Biochemist: This site on the 16S rRNA methyltransferase RsmD from Sphingomonadaceae sets small hydrophobic side chains among charged ones. How does a binder cover the first kind while satisfying the second?

The target is: MRIISGGWRGRKLVAPEGQATRPTADRVREALFSMLQSRIGSFEGLRIADIFAGSGALGLEALSRGAAHCTFVEQDRAAIAALRVNIDALEASADIRAALAESIGSAVQPCDVIFLDPPYRSGLAETALPRLLKQGWMSPSCWISIETERDENIEIPGFSEDVTRAIGKAQITLLRPAS

The starting 71-residue minibinder is: QRSFRESRETREGLAAVFGLSESEAEELFRAIRRRGISPDRRLDYYEKYAEYARSGKGGRLSIDEFLRRLQ

Modelled complex:
């Protein structure tokens, strides 16, 4: 797995033990960032949260494109180990919340973009998003991205859908907090 | 700001990901920084040292000597 664009373009990332990264994951990330770029214009100076972070590929990509800081939320020990190595190798402006997303505490500062890449069909995005909203993780202009399996239905009260797009076996949904 | 706890957590990550002992990971982390190895080369150096340490040649070179030969 490699960073696609920005200051770290082409840099290798380690993956959590027992989780193989497939080439289609790069296409999903590329499509996601293209969709976000068209809506936000620039990542420069933005604060990012990467929820169910895994190796941190989403948050690290945003940082590579100019984001100011990323908070990674992850509970799995193997994922956290890989994430720490990746953050160190890049000297990324980041911190890690070793926690369950569905019971996460208060944010230090609101974030402008939040990525959620939970296990497919787990229901965890539906539990985590209301918690994140309640706990101050979302700035007024926040964009939320959720990756699901293709044709997985998600309904999250308090959020309005901007777009849902299928990319291979994956599906990306962009959301905003409802006003 | 990196804290002592965050640095220790990075070293624990290195040990877990690359199959190193805690003392090897600690020394490697410190030696890479001490020698001024650029961030974009750190992952390659970690991988190469781990391969060396698993070989029948592990322990012949100090970590510092091994890194010097890679530079």
């Amino acid at each position: 797995m490699r960073i696609i664009s920005g200051g770290w373009r082409g840099r290798k990332l380690v993956a959590p033990e027992g989780q193989a990264t497939r080439p289609t994951a790069d296409r999903v990330r590329e499509a996601l960032f293209s969709m976000l770029q068209s809506r936000i214009g620039s990542f420069e100076g933005l604060r990012i949260a990467d929820i169910f972070a895994g190796s941190g590929a989403l948050g690290l990509e945003a940082l590579s494109r100019g984001a100011a800081h990323c908070t990674f939320v992850e509970q799995d020990r193997a994922a956290i180990a890989a994430l720490r190595v990746n953050i160190d190798a890049l000297e990324a402006s980041a911190d890690i919340r070793a926690a369950l997303a569905e019971s996460i505490g208060s944010a230090v500062q609101p974030c402008d973009v939040i990525f959620l890449d939970p296990p497919y069909r787990s229901g965890l995005a539906e539990t985590a998003l209301p918690r994140l909203l309640k706990q101050g993780w979302m700035s007024p202009s926040c964009w939320i991205s959720i990756e699901t399996e293709r044709d997985e239905n998600i309904e999250i009260p308090g959020f309005s859908e901007d777009v849902t797009r299928a990319i291979g076996k994956a599906q990306i949904t962009l959301l905003r907090p409802a006003s | 700001q990196r804290s002592f706890r965050e640095s220790r957590e990075t070293r624990e990550g290195l040990a877990a990901v690359f199959g190193l002992s805690e003392s090897e990971a600690e020394e490697l982390f410190r030696a890479i920084r001490r020698r001024g190895i650029s961030p974009d080369r750190r992952l390659d150096y970690y991988e190469k040292y781990a391969e060396y340490a698993r070989s029948g040649k592990g322990g012949r070179l100090s970590i510092d000597e091994f890194l010097r030969r890679l530079q």

Structural biologist: We can compare each mutant with the reference, the best design so far. All structures and binding effects here are computed, so they are plausible estimates rather than measurements.

Biochemist: What about L61E? Binder L61 sits in a loop, without lasting target contact.

Structural biologist: It is predicted to improve binding and becomes the reference. E61 makes no lasting contact either, so the interface doesn't explain the gain.

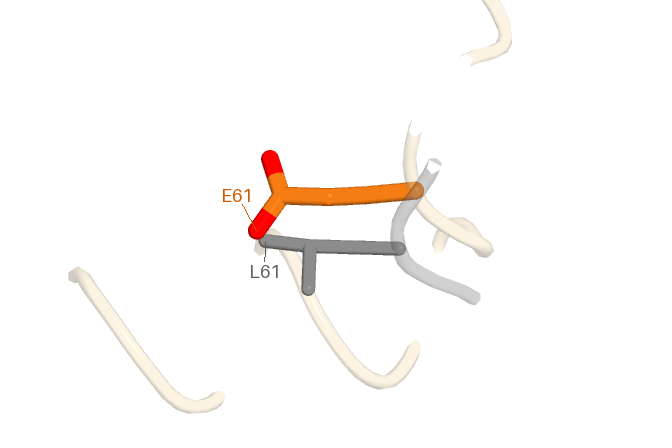
L61E, with old side chains gray and new ones orange; target residues, blue in other close-ups, are too distant to appear. In every panel, a dashed line is a polar contact in that particular model; only those that persist from model to model count as bonds in the text.

Biochemist: And A16I/L43I? In helix 1, A16 grazes target A81; in helix 3, L43 rests against target K12 and V14.

Structural biologist: Predicted affinity is much higher, and both changes stay. I16 lies against target R77 and A81, I43 adds target A89, and binder Y46 gains target V85. The isoleucines probably fit the surface more closely, though their contributions can't be separated.

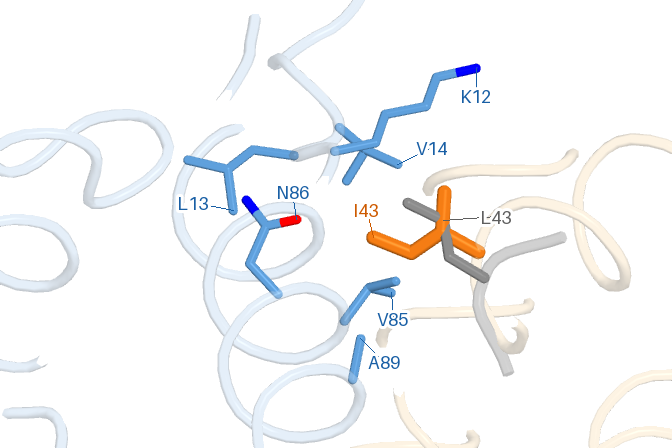
L43I beside target K12, V14 and A89.

Biochemist: What happens with R2S/I16A/I43A/E61L? Both isoleucines touch the target, while R2 in helix 1 and E61 have no persistent partner there.

Structural biologist: This is expected to hurt badly, so the reference stands. No reliable binding pose emerges. Trimming both isoleucines plausibly removes important packing, but the earlier gain at position 61 is also undone.

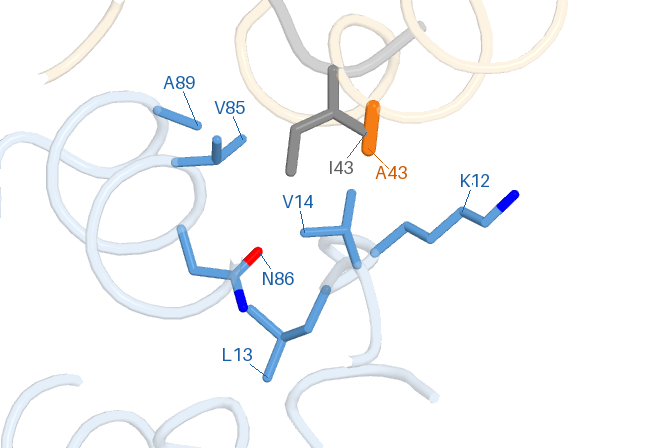
I43A near target K12, V14 and A89.

Biochemist: How about E9N/E47D? E9 in helix 1 leans on target R84, and E47 in helix 3 forms a salt bridge with target K12.

Structural biologist: Predicted affinity is lower, and neither is kept. N9 and D47 retain those contacts, leaving the cause unclear; shorter reach or the lost charge at position 9 may matter.

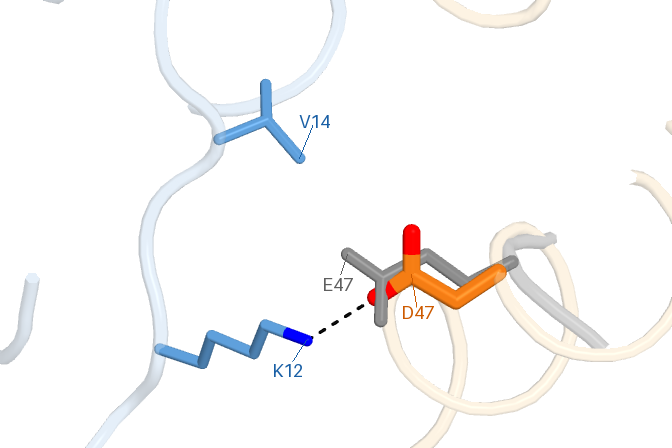
E47D with target K12 and V14.

Biochemist: Take Q1S/V17F/S38P/D40E. V17 in helix 1 touches target V14, A81 and A82, and D40 in helix 3 touches target R11. Loop residues Q1 and S38 lack stable target contacts.

Structural biologist: Together they are predicted to improve binding greatly, giving a new reference. F17 keeps valine's partners and adds target A15 and V85, while binder F18 replaces L14 against V85. E40 still meets target R11; S1 and P38 stay unengaged. Broader hydrophobic coverage by the ring is a likely contributor, though this mutant doesn't isolate it.

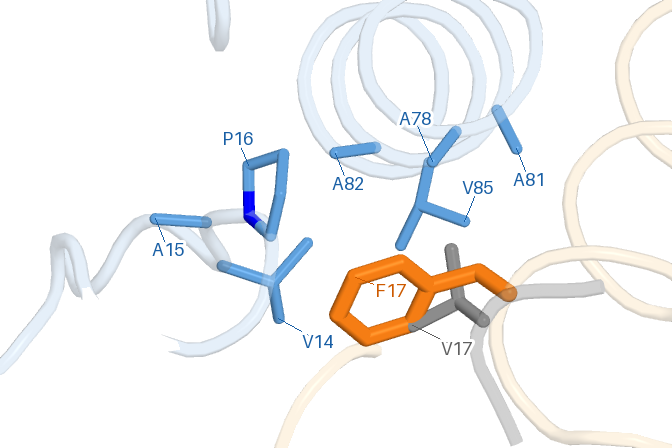
V17F among target V14, A15, A81, A82 and V85.

Biochemist: And T10I/G36R? T10 in helix 1 lies against target D88, while loop residue G36 has no regular target partner.

Structural biologist: Predicted affinity is much lower, so both are dropped. I10 touches target R84 and D88. Binder E6 pairs with R84 in place of E12, and E9 gains target I80, but I16 loses target R77 and A81. Helix 1 may settle less favorably, through either change.

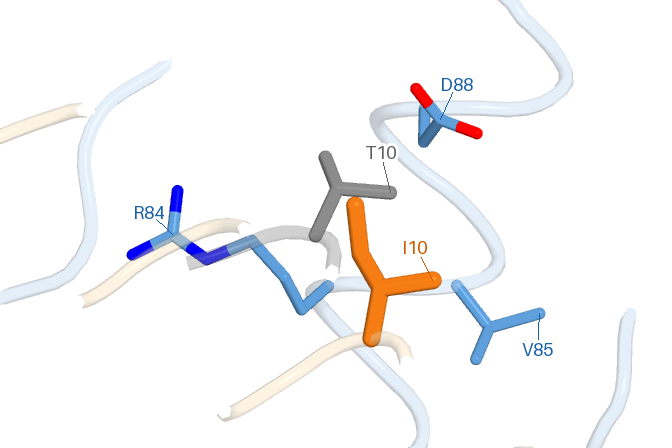
T10I beside target R84, V85 and D88.

Biochemist: What of G13M/L14I/F29M/E47F? In helix 1, G13 skims target A81, R84 and V85, and L14 skims V85. F29 in helix 2 brushes target D88, and E47 pairs with target K12.

Structural biologist: The set is predicted to impair binding severely and is discarded. The binder can't be placed with confidence. Methionine may crowd the close approach at position 13, and phenylalanine can't preserve the salt bridge.

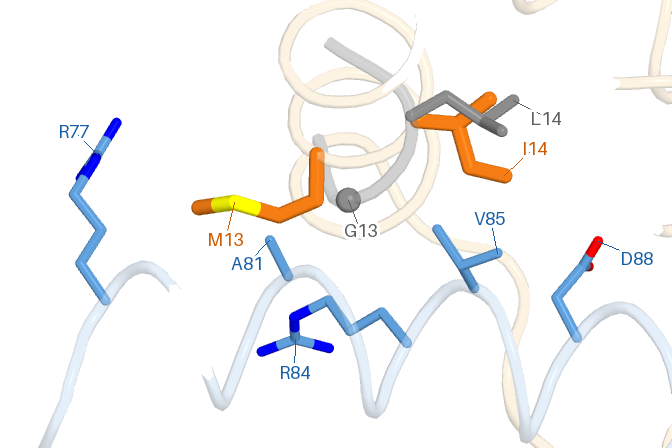
G13M/L14I facing target A81, R84 and V85.

Biochemist: What does F17L do alone? The ring covers target V14, A15, A81, A82 and V85.

Structural biologist: It is expected to hurt considerably, so F17 stays. Leucine loses target A15 and A81, and binder L14 replaces F18 against target V85. Hydrophobicity alone seems insufficient: the broad ring spans these small side chains more fully than leucine or valine.

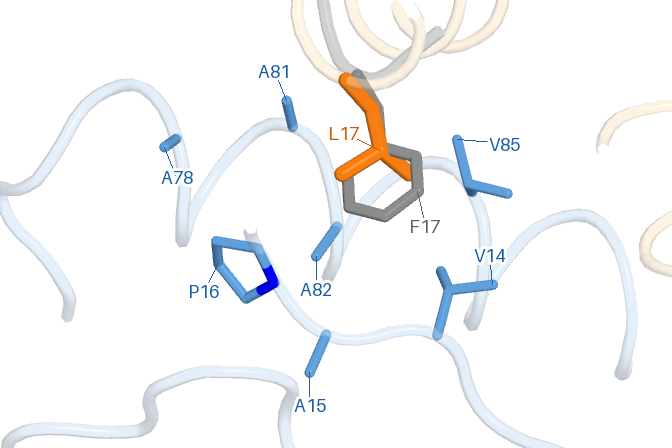
F17L among target V14, A15, A81, A82 and V85.

Biochemist: And F4E? F4 is in helix 1, without sustained target contact.

Structural biologist: Predicted affinity is higher, and E4 joins the reference. It doesn't engage the target either, so contacts offer no explanation. Glutamate might simply suit a solvent-facing position better.

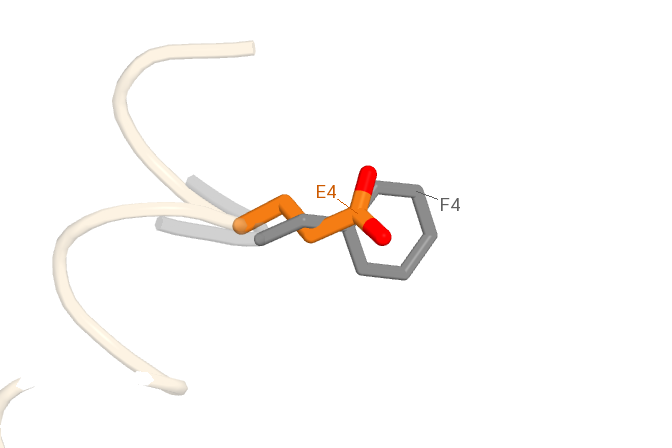
F4E, with no target residue near enough to draw.

Biochemist: Consider E9R/E40R/Y46L/E47R. The glutamates meet target R84, R11 and K12, respectively, and Y46 in helix 3 hydrogen-bonds to target D88.

Structural biologist: Predicted affinity falls sharply, and the reference holds. There is no convincing pose. Three arginines facing positive side chains probably cause repulsion, although losing tyrosine could also contribute.

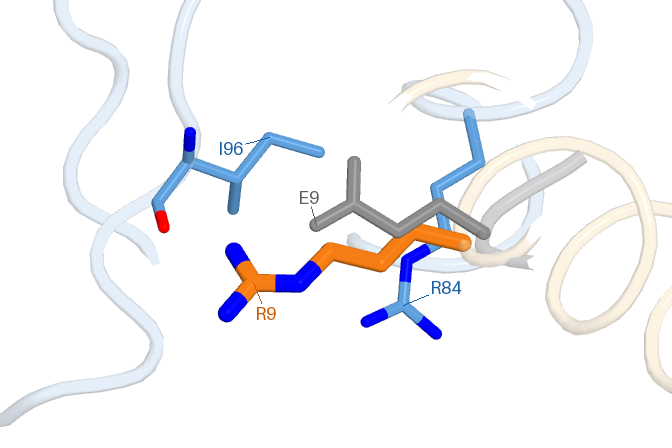
E9R overlaid on the reference pose, near target R84 and I96.

Biochemist: What about E9I/E40D/Y46D/E47L, at those same positions with the same original partners?

Structural biologist: These are expected to hurt greatly, and none is retained. The complex is too uncertain to assign contacts. Plausibly, L47 forfeits the salt bridge while D46 brings negative charge toward target D88.

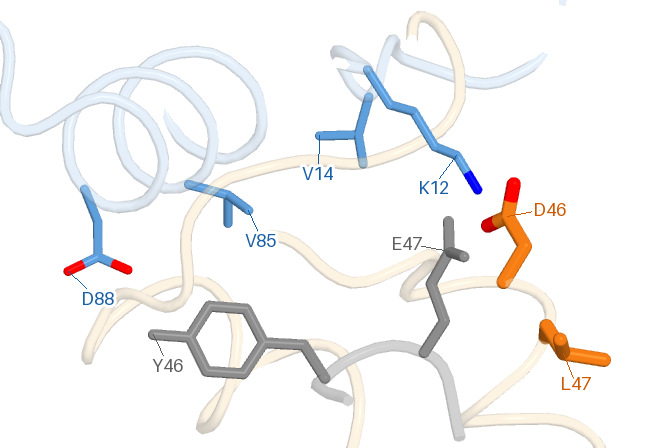
Y46D/E47L overlaid on the reference pose, near target K12 and D88.

Biochemist: And Y46M alone? Tyrosine both hydrogen-bonds to target D88 and rests against it.

Structural biologist: That single change is predicted to impair binding severely, so Y46 remains. No dependable pose appears. Methionine has neither hydroxyl nor ring, suggesting that the hydrogen bond, the aromatic shape or both are important.

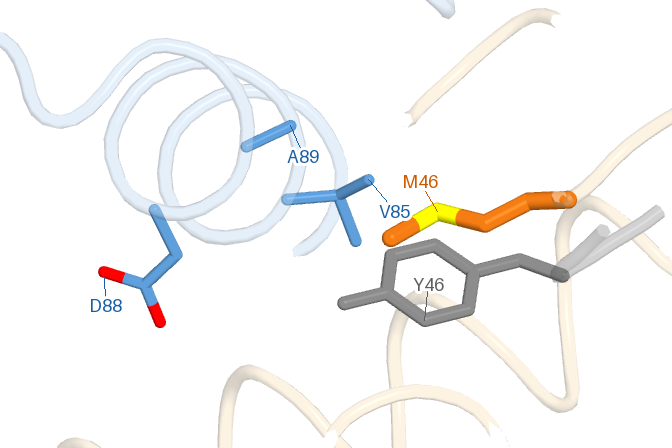
Y46M beside target V85, D88 and A89.

Biochemist: How does G13V/L14M fare? Both original residues lightly touch target V85, and G13 also grazes target A81 and R84.

Structural biologist: Predicted affinity is far lower, and the pair is set aside. The binder's placement becomes uncertain. Crowding at position 13 again seems plausible, but L14 changes in both mutants that suggest it.

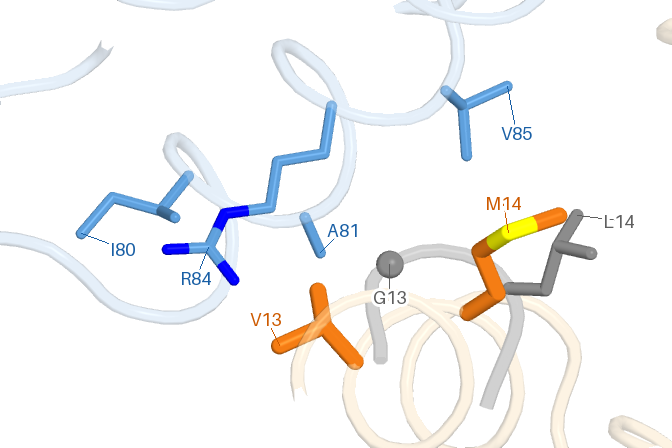
G13V/L14M facing target A81, R84 and V85.

Biochemist: What about R42H? R42 in helix 3 forms salt bridges with target D88 and E91 and hydrogen-bonds to the D88 backbone.

Structural biologist: It is expected to hurt, so arginine stays. H42 only brushes target D88. Binder L14 and I43 gain target V85 as F18 loses it, while R5 loses target D95 and P39 loses target E91. Shorter and mostly neutral, histidine probably can't bridge the two carboxylates.

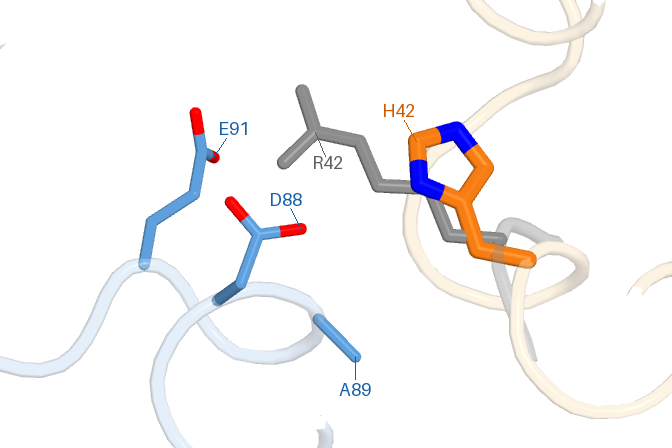
R42H with target D88, A89 and E91.

Biochemist: And R5Q/G13T/F17W/R33Y? R5 in helix 1 pairs with target D95, and R33 in helix 2 with target D88. G13 and F17 face the patch around target A81 and V85.

Structural biologist: The combination is predicted to impair binding strongly and isn't adopted. Without a trustworthy pose, I can only suspect the removal of two salt bridges and the extra bulk at positions 13 and 17.

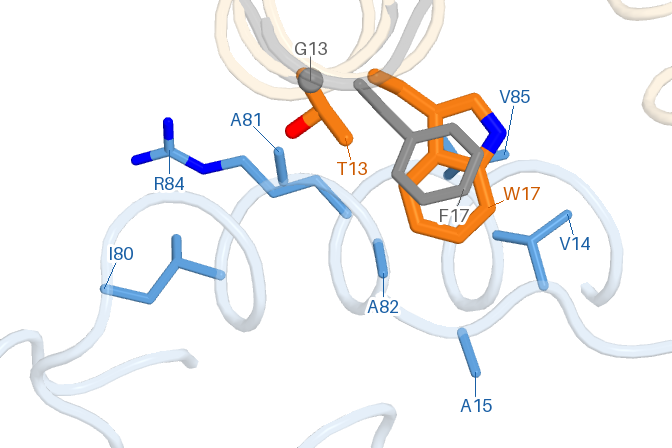
G13T/F17W overlaid on the reference pose, near target V14, A81 and V85.

Biochemist: What happens with E9L/R42L? E9 touches target R84, and R42 bridges target D88 and E91.

Structural biologist: Predicted affinity drops steeply, leaving the reference unchanged. No clear binding arrangement emerges. Leucine can't make arginine's polar contacts, which fits the histidine result, though E9L may share responsibility.

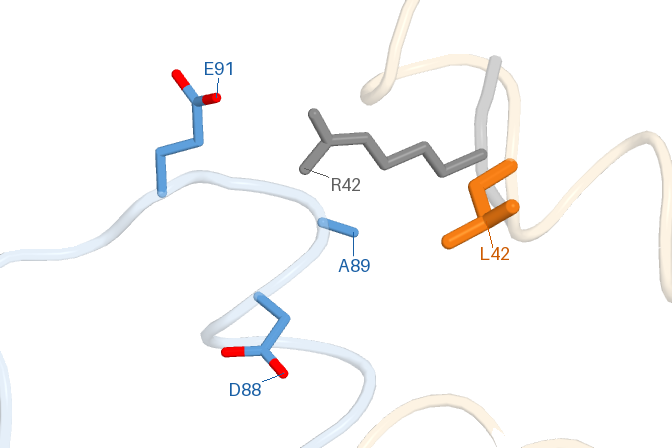
R42L beside target D88, A89 and E91.

Biochemist: Which design is best overall?

Structural biologist: The one carrying Q1S/F4E/A16I/V17F/S38P/D40E/L43I/L61E, whose predicted affinity is much higher than the starting design's and whose interface is confidently modelled.

Its sequence is: SRSERESRETREGLAIFFGLSESEAEELFRAIRRRGIPPERRIDYYEKYAEYARSGKGGRESIDEFLRRLQ

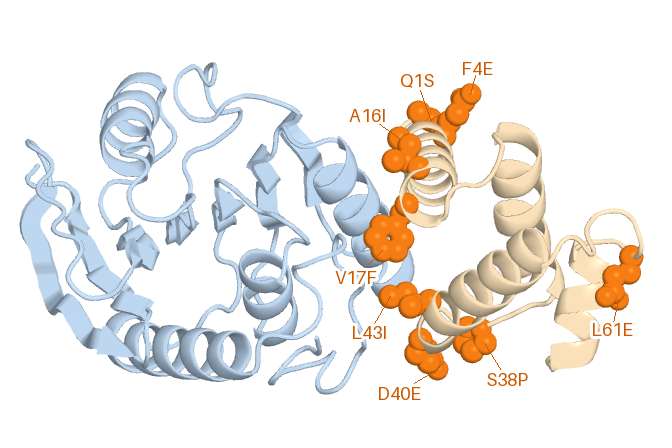
The final complex, with the target pale blue, the binder pale orange and side chains differing from the start as orange spheres.

Biochemist: So what does this target want from a binder?

Structural biologist: The predictions favor closely fitted hydrophobic groups: phenylalanine at binder position 17 over target V14, A15, A81, A82 and V85, with isoleucines at 16 and 43, which are supported only jointly. They also favor tyrosine at 46 hydrogen-bonding to target D88, and arginine at 42 bridging target D88 and E91. Single changes support F17, Y46 and R42 most directly.

Around these, the modelled charges are complementary: binder R5 and R33 meet target D95 and D88, while binder E9 and E12 face target R84, E40 faces target R11, and D44 and E47 face target K12. Glutamates at binder positions 4 and 61 are favored for reasons the contacts don't reveal.

The predictions argue against leucine at 17 and against giving up Y46 or R42. Less certainly, because those changes come in combinations, they discourage enlarging G13, trimming the isoleucines, and removing or reversing the binder's negative charges opposite the target's basic residues.